# Design review of a minibinder against a HEAT repeat domain-containing protein

The target was a HEAT repeat domain-containing protein, or possibly one domain of it. Its binding site ran along a largely hydrophobic helical stretch and continued into an acidic patch.

Target sequence: MRVEDYFKNNKEGFKDSGQMSSGSDLSFESRLKAEIHSSTEEQKASPFKIWSIAASILLLMTFGFWYTTSNVATEEEKVLLANLENESAGKRLEGVYAFNDDYKKEDDRILDRLIDIVLNDQNANVQIASIDALMQFPKNEKVRKNLIKALEKEDKPIVQIKLIKAMRKLRDQRAQKSLEKIINNEQTFPIVKSNATMAMATLKTK

The binder was an 80-residue minibinder with two helices joined by a loop.

Starting sequence: SMMEDAIAFIEMLMRIFKAAIAANEKRLKQLQDKVAEKGPNEIRTIQIKVTEANIGIFKGWLELLQELLPILIKEYERNN

A model of the two together, with the target as the first chain:
């Protein structure tokens, strides 16, 4: 039986069934019933059996899709981490930009690496870009705490200014101690002290 | 009946897959526009390939359901 005949016709096109024992021996109707009711008619499966098969197929397709898509996120994460851990500052910067522009997910491993960059990277440009990337998640407690820690630790003026501006945006009161240390440190550049004073004023309003 | 519930479930899945195809085609265009604007990179390349693969997967599943559904409807009508 062809599919087109099945759909176009929908009448007796479904006659591949088995059959049953004979009914009336001379009646044309009896022979028709027997032919239709052949013993292989068990292909007229119960609704429960058909439903179970359909549900099983759909569950397998759904699970297969979910499993496949889970592996993709891992590959993006691996590429980003490899770039962020690269010996080249240019590659690390490229990784930060790709995270910021293309990935944007609150991924703990990537956030940990960005935090490490802010705390320890020798390249100020990579540090500054990483601060911007972390500021996409201003409610993340690990981000907030480590940006405050970075402010206390950092000695490059351009990075200090960037961190101070981040403290103004976060308005986290825990930054007050670090800002006070900066203001009171005689070695702090005047421009950094000025920014820290403004940030202290911001934290004290509202 | 269970047969009516199975048919309705498959029709629902077909709607879900059609919506997923449309969403992924929209995402593919957004990714292609970003590459045209800012250039390619490793992450954008991965995202495009995955989005294209997802479209293919959903279209394949939709095609399967489109062939299966008439068979189930005929079996339901035969039993009623």
């Amino acid at each position: 039986m062809r599919v087109e005949d099945y759909f176009k016709n929908n009448k007796e096109g479904f006659k591949d069934s088995g059959q049953m024992s004979s009914g009336s021996d001379l009646s044309f109707e009896s022979r028709l019933k027997a032919e239709i009711h052949s013993s292989t008619e068990e292909q007229k499966a119960s609704p429960f059996k058909i439903w179970s098969i359909a549900a099983s197929i759909l569950l397998l397709m759904t699970f297969g899709f979910w499993y496949t898509t889970s592996n993709v996120a891992t590959e993006e994460e691996k590429v980003l981490l490899a770039n962020l851990e690269n010996e080249s500052a240019g590659k690390r910067l490229e990784g930060v930009y790709a995270f910021n522009d293309d990935y944007k997910k609150e991924d703990d491993r990537i956030l940990d690496r960005l935090i490490d960059i802010v705390l320890n990277d020798q390249n100020a440009n990579v540090q500054i870009a990483s601060i911007d990337a972390l500021m996409q998640f201003p409610k993340n407690e690990k981000v907030r705490k480590n940006l405050i820690k970075a402010l206390e630790k950092e000695d490059k003026p351009i990075v200090q200014i960037k961190l101070i501006k981040a403290m103004r945006k976060l308005r986290d009161q825990r930054a007050q101690k670090s800002l006070e240390k900066i203001i009171n440190n005689e070695q702090t550049f005047p421009i950094v002290k000025s920014n820290a004073t403004m940030a202290m004023a911001t934290l004290k309003t509202k | 009946s269970m047969m009516e519930d199975a048919i309705a479930f498959i029709e629902m899945l077909m709607r879900i897959f059609k919506a997923a195809i449309a969403a992924n085609e929209k995402r593919l265009k957004q990714l292609q526009d970003k590459v045209a604007e800012k250039g390619p990179n490793e992450i954008r390349t991965i995202q495009i390939k995955v989005t294209e693969a997802n479209i293919g997967i959903f279209k394949g599943w939709l095609e399967l359901l489109q062939e299966l559904l008439p068979i189930l409807i005929k079996e339901y009508e035969r039993n009623n």

None of these binders was made or assayed, and all structures and outcomes were computed. Each mutant was built on and compared with the baseline, meaning the best design up to that point.

## The N-terminus and the acidic patch

The first mutant carried M to E at position 2, where the methionine only grazed target P47 and W51. It scored level with the baseline and was not kept. The pose shifted, with the glutamate resting on target P47 and binder D5 meeting target W51. The methionine probably had little contact to lose.

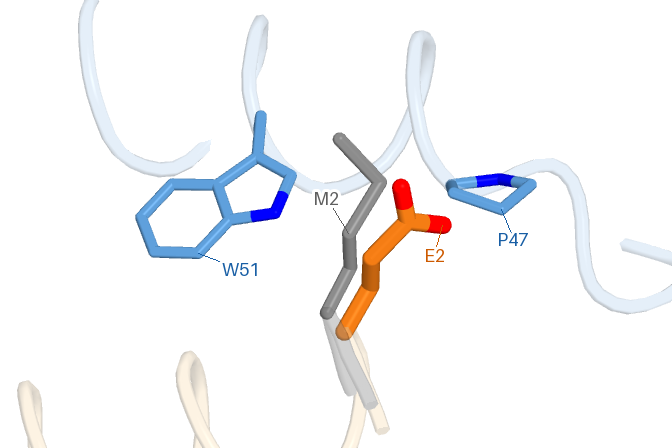
M to E at binder position 2 beside target P47 and W51, with the old binder laid onto the new pose, the old side chain gray, the new one orange and target residues blue. Only one of the repeated predictions is pictured each time, with dashes for its possible hydrogen bonds; a bond that most other predictions lack is treated as absent in the text.

K to E at position 34 replaced a lysine that formed a salt bridge with target D102 and a hydrogen bond to the backbone of target D101. The substitution was predicted to weaken binding and was dropped. No reliable pose emerged, but a carboxylate facing two aspartates would plausibly turn attraction into repulsion.

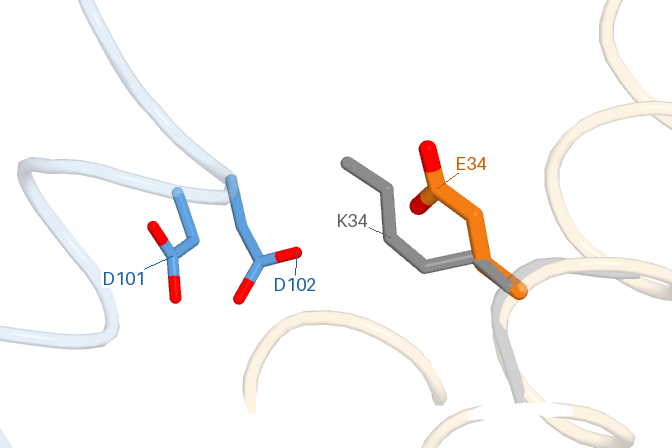
K to E at position 34, laid onto the baseline pose near target D101 and D102.

Q to K at position 47 changed a glutamine that hydrogen-bonded to target E76 and the backbone of target D102. Predicted binding was essentially unchanged, so glutamine stayed. The lysine kept the backbone bond and formed a salt bridge with E76, apparently an even trade between long hydrogen-bond donors.

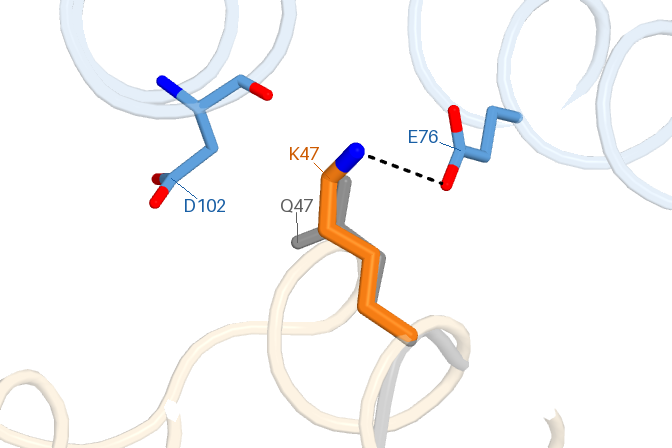
Q to K at position 47 with target E76 and D102, the old binder laid onto the new pose.

## Along the second helix

R to M at position 78 altered a residue near the binder's C-terminus that had no consistent target contact. The mutant scored alongside the baseline, which was retained. Methionine found no partner either, suggesting that this position lay outside the interface.

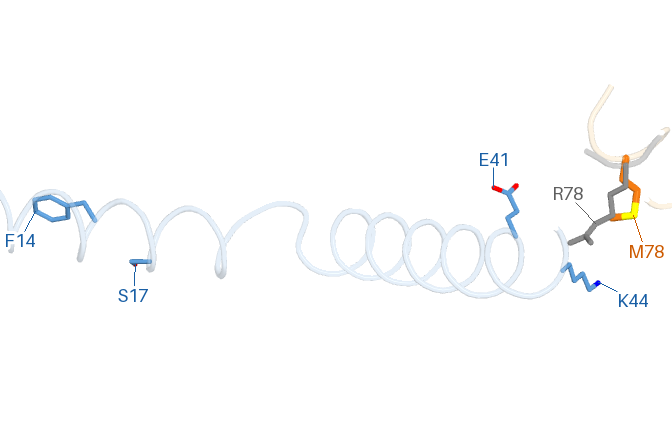
R to M at position 78, shown with target F14, S17, E41 and K44.

V to G at position 50 removed a side chain that rested against target V72. This mutant was a better predicted binder and became the baseline. The glycine only skimmed V72, the pose shifted, and binder F9 lost contact with target L58. Glycine usually destabilizes a helix, and the contacts alone did not explain the gain, though removing the branched valine may have let the helices settle more favorably.

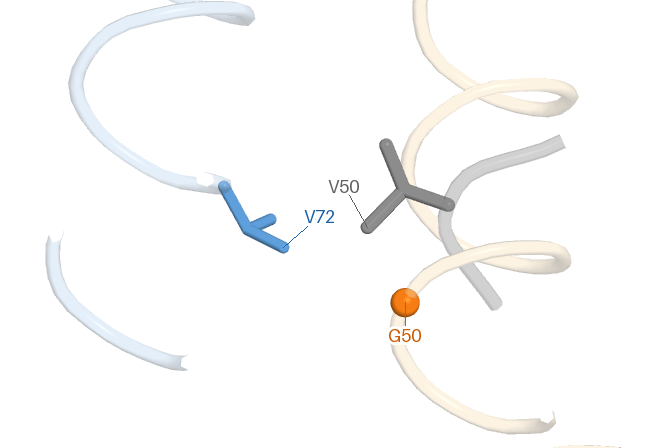
V to G at position 50, opposite target V72.

The next mutant combined E to D at position 42, F to L at position 58 and E to N at position 67. Binder E42 had touched target V79 and hydrogen-bonded to target N83, binder F58 had lain against target F65, and binder E67 had no regular partner. Expected affinity hardly moved, and none was adopted. The aspartate kept V79 but lost the bond to N83, the leucine still met F65, and the asparagine remained free. Unless the effects offset each other, neither that bond nor the aromatic ring was essential.

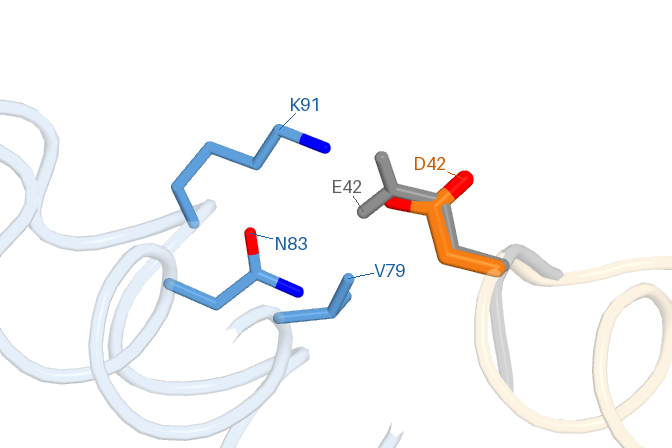
E to D at position 42, with target V79, N83 and K91.

Q to N at position 47 shortened the amide side chain linking target E76 and the backbone of target D102. It was predicted to impair binding, and the baseline stood. The complex could not be modelled with confidence. Since lysine had been tolerated here, the likeliest cause was too little reach to span both partners.

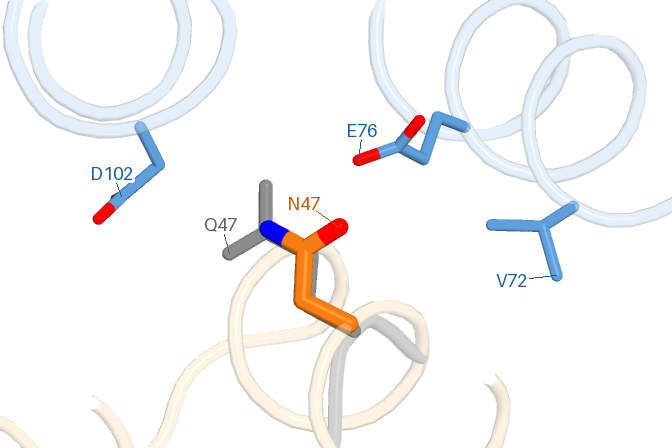
Q to N at position 47, laid onto the baseline pose near target V72, E76 and D102.

R to Y at position 78 put an aromatic ring in place of the unengaged arginine. It made no appreciable difference to predicted binding and was set aside. Like methionine, tyrosine formed no lasting contact.

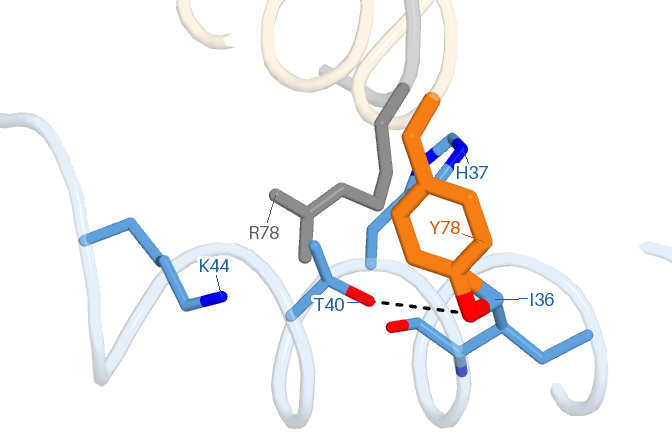
R to Y at position 78, shown with target I36, H37, T40 and K44.

## Around the target's hydrophobic helix

F to A at position 17, E to M at position 67 and L to A at position 72 came together. Binder F17 had packed against target M61 and binder L72 against target I50, while binder E67 made no stable contact. The combination was predicted to strengthen binding greatly, and all three entered the baseline.

The alanines only brushed their former partners, and the new methionine stayed off the target. Elsewhere, binder M3, F9 and L13 gained contacts with target P47, L58 and A54, respectively. Trimming bulky side chains may have let the first helix seat more closely, although no single substitution could be credited.

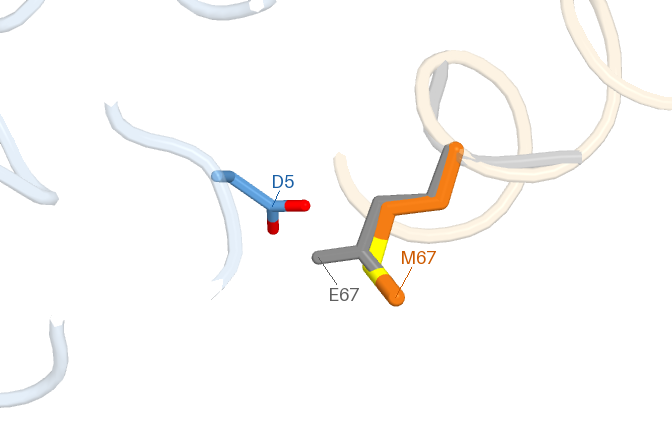
E to M at position 67 with target D5, the old binder laid onto the new pose.

Another mutant joined M to Q at position 2, L to I at position 13 and R to Y at position 44. By now binder M2 lay against target P47, F48 and W51, with a backbone hydrogen bond to W51. Binder L13 touched target A54 and L58, and binder R44 formed a salt bridge with target D102. The mutant scored below the baseline and was discarded.

The glutamine kept only P47, whereas the isoleucine added target M61. The tyrosine hydrogen-bonded to D102 without pairing its charge, and binder K34, N41 and I43 each lost a contact with target D101 or D102. Losses at both ends of the site probably outweighed some new packing along the first helix, but the individual effects were not separated.

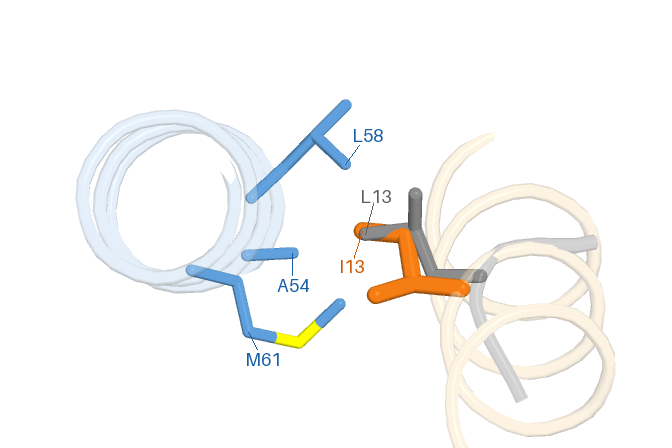
L to I at position 13, among target A54, L58 and M61.

W to A at position 61 took away an indole ring that covered target I57, L60 and M61. The substitution was expected to enhance affinity and was carried forward. The alanine still touched target M61, which binder L13 now also reached. Binder L64 gained target I57, while binder F9 lost target L58. The tryptophan may have propped its neighbors away from the target helix despite its own broad contact.

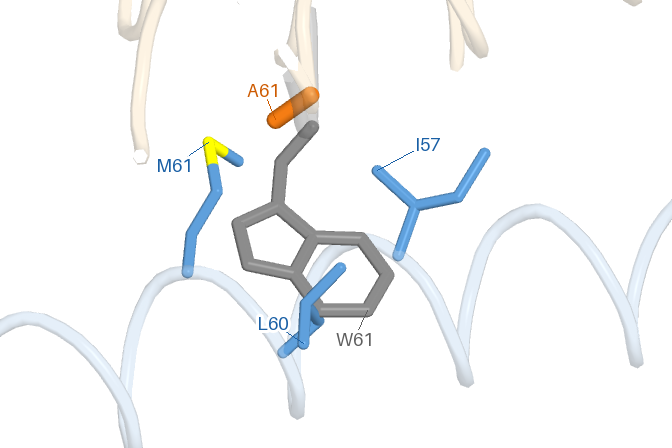
W to A at position 61, facing target I57, L60 and M61.

## The ends and middle of the interface

E to D at position 75 shortened a glutamate in marginal contact with target Q43. The mutant was neither a better nor a poorer predicted binder, leaving the baseline in place. The aspartate made no persistent contact, so the touch on Q43 probably mattered little.

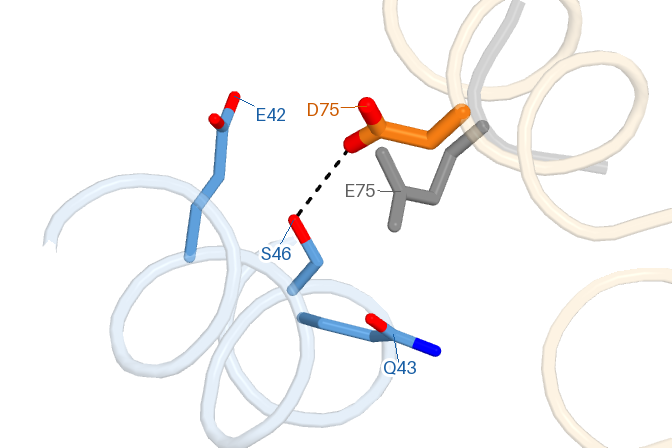
E to D at position 75, near target E42, Q43 and S46.

M to F at position 3 was tried with F to L at position 9 and M to R at position 67. Binder M3 had contacted target P47 and I50, binder F9 had contacted target W51 and A54, and binder M67 had been unengaged. Predicted affinity held steady, and the set was not kept. Positions 3 and 9 retained their partners, with the phenylalanine adding target S46, and binder A72 and E75 picked up target I50. The arginine found no partner, and its tolerance hinted that methionine at 67 had not driven the earlier gain.

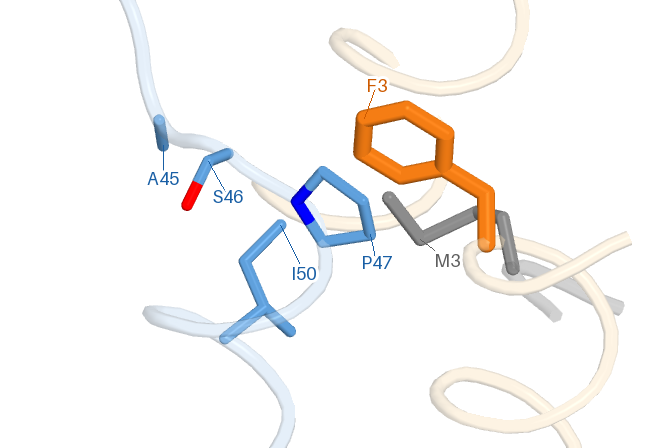
M to F at position 3, beside target A45, S46, P47 and I50.

E to T at position 75 removed the charge from the residue that skirted target Q43. This mutant scored about the same as the baseline and was passed over. The threonine lightly touched target A45 and binder M2 lost target F48, changes that appeared to be peripheral.

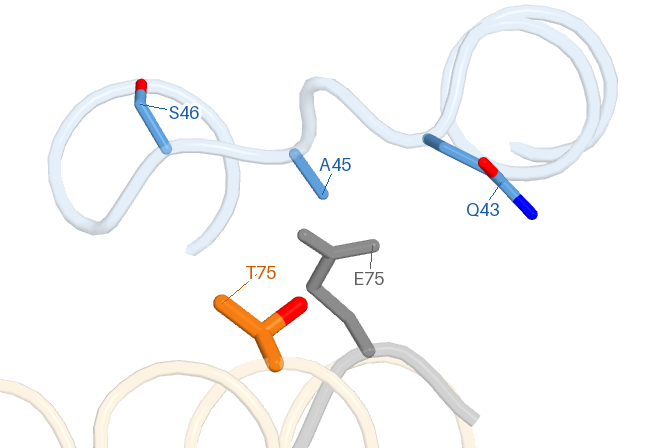
E to T at position 75, near target Q43, A45 and S46.

Q to R at position 47 was combined with N to M at position 54 and L to I at position 64. The glutamine had bridged target E76 and D102, the asparagine had touched target F65 and hydrogen-bonded to target T68, and the leucine had met target I57. No clear change in binding was predicted, so the baseline remained.

The arginine formed a salt bridge with E76 and kept the bond to the D102 backbone, but sat near the like charge of target K105. The methionine packed against F65 and T68 without the hydrogen bond, and the isoleucine kept target I57. Binder F9 regained target L58 as binder I43 lost target V79. Small gains and losses may have cancelled.

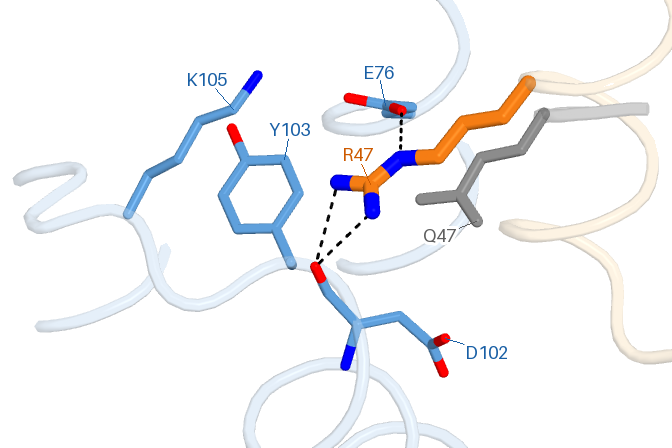
Q to R at position 47, with target E76, D102, Y103 and K105.

## The whole interface

The best design carried F to A at position 17, V to G at position 50, W to A at position 61, E to M at position 67 and L to A at position 72. It was a far better predicted binder than the start, and its interface was modelled with confidence.

Final sequence: SMMEDAIAFIEMLMRIAKAAIAANEKRLKQLQDKVAEKGPNEIRTIQIKGTEANIGIFKGALELLQMLLPIAIKEYERNN

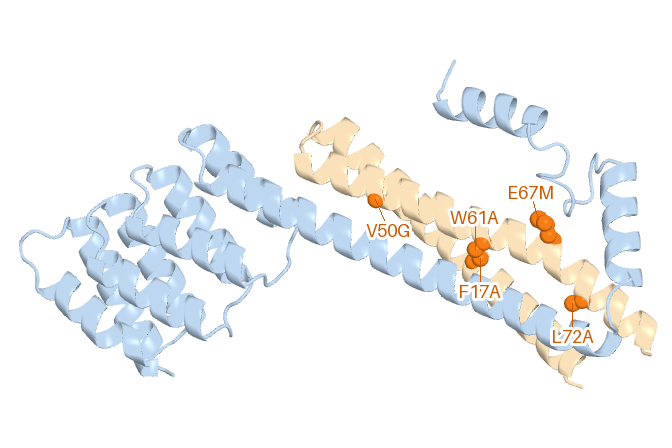
The final complex, with the target pale blue, the binder pale orange and side chains that differ from the start as orange spheres.

The predictions favored a close-fitting nonpolar face along target P47 to F65, supplied by binder M2, M3, A6, F9, L13, I57, F58, L64, L65 and L68. Binder I43 and I46 extended the packing around target V79. Small residues were preferred at binder positions 50 and 61, and probably at 17 and 72, which changed only as part of a group. Hydrophobic exchanges at 3, 9, 58 and 64 were tolerated in combinations, while 67, 75 and 78 seemed largely indifferent.

At the acidic patch, the predictions favored binder K34 and probably R44 as positive partners for target D102, alongside a hydrogen bond from binder N41. Position 47 suited a long donor, whether Q, K or R, that reached both target E76 and the D102 backbone. They argued against an acid at binder position 34, a shortened side chain at 47, the combined substitutions at 2, 13 and 44, and restoring bulk where the binder lay close to the target's helices.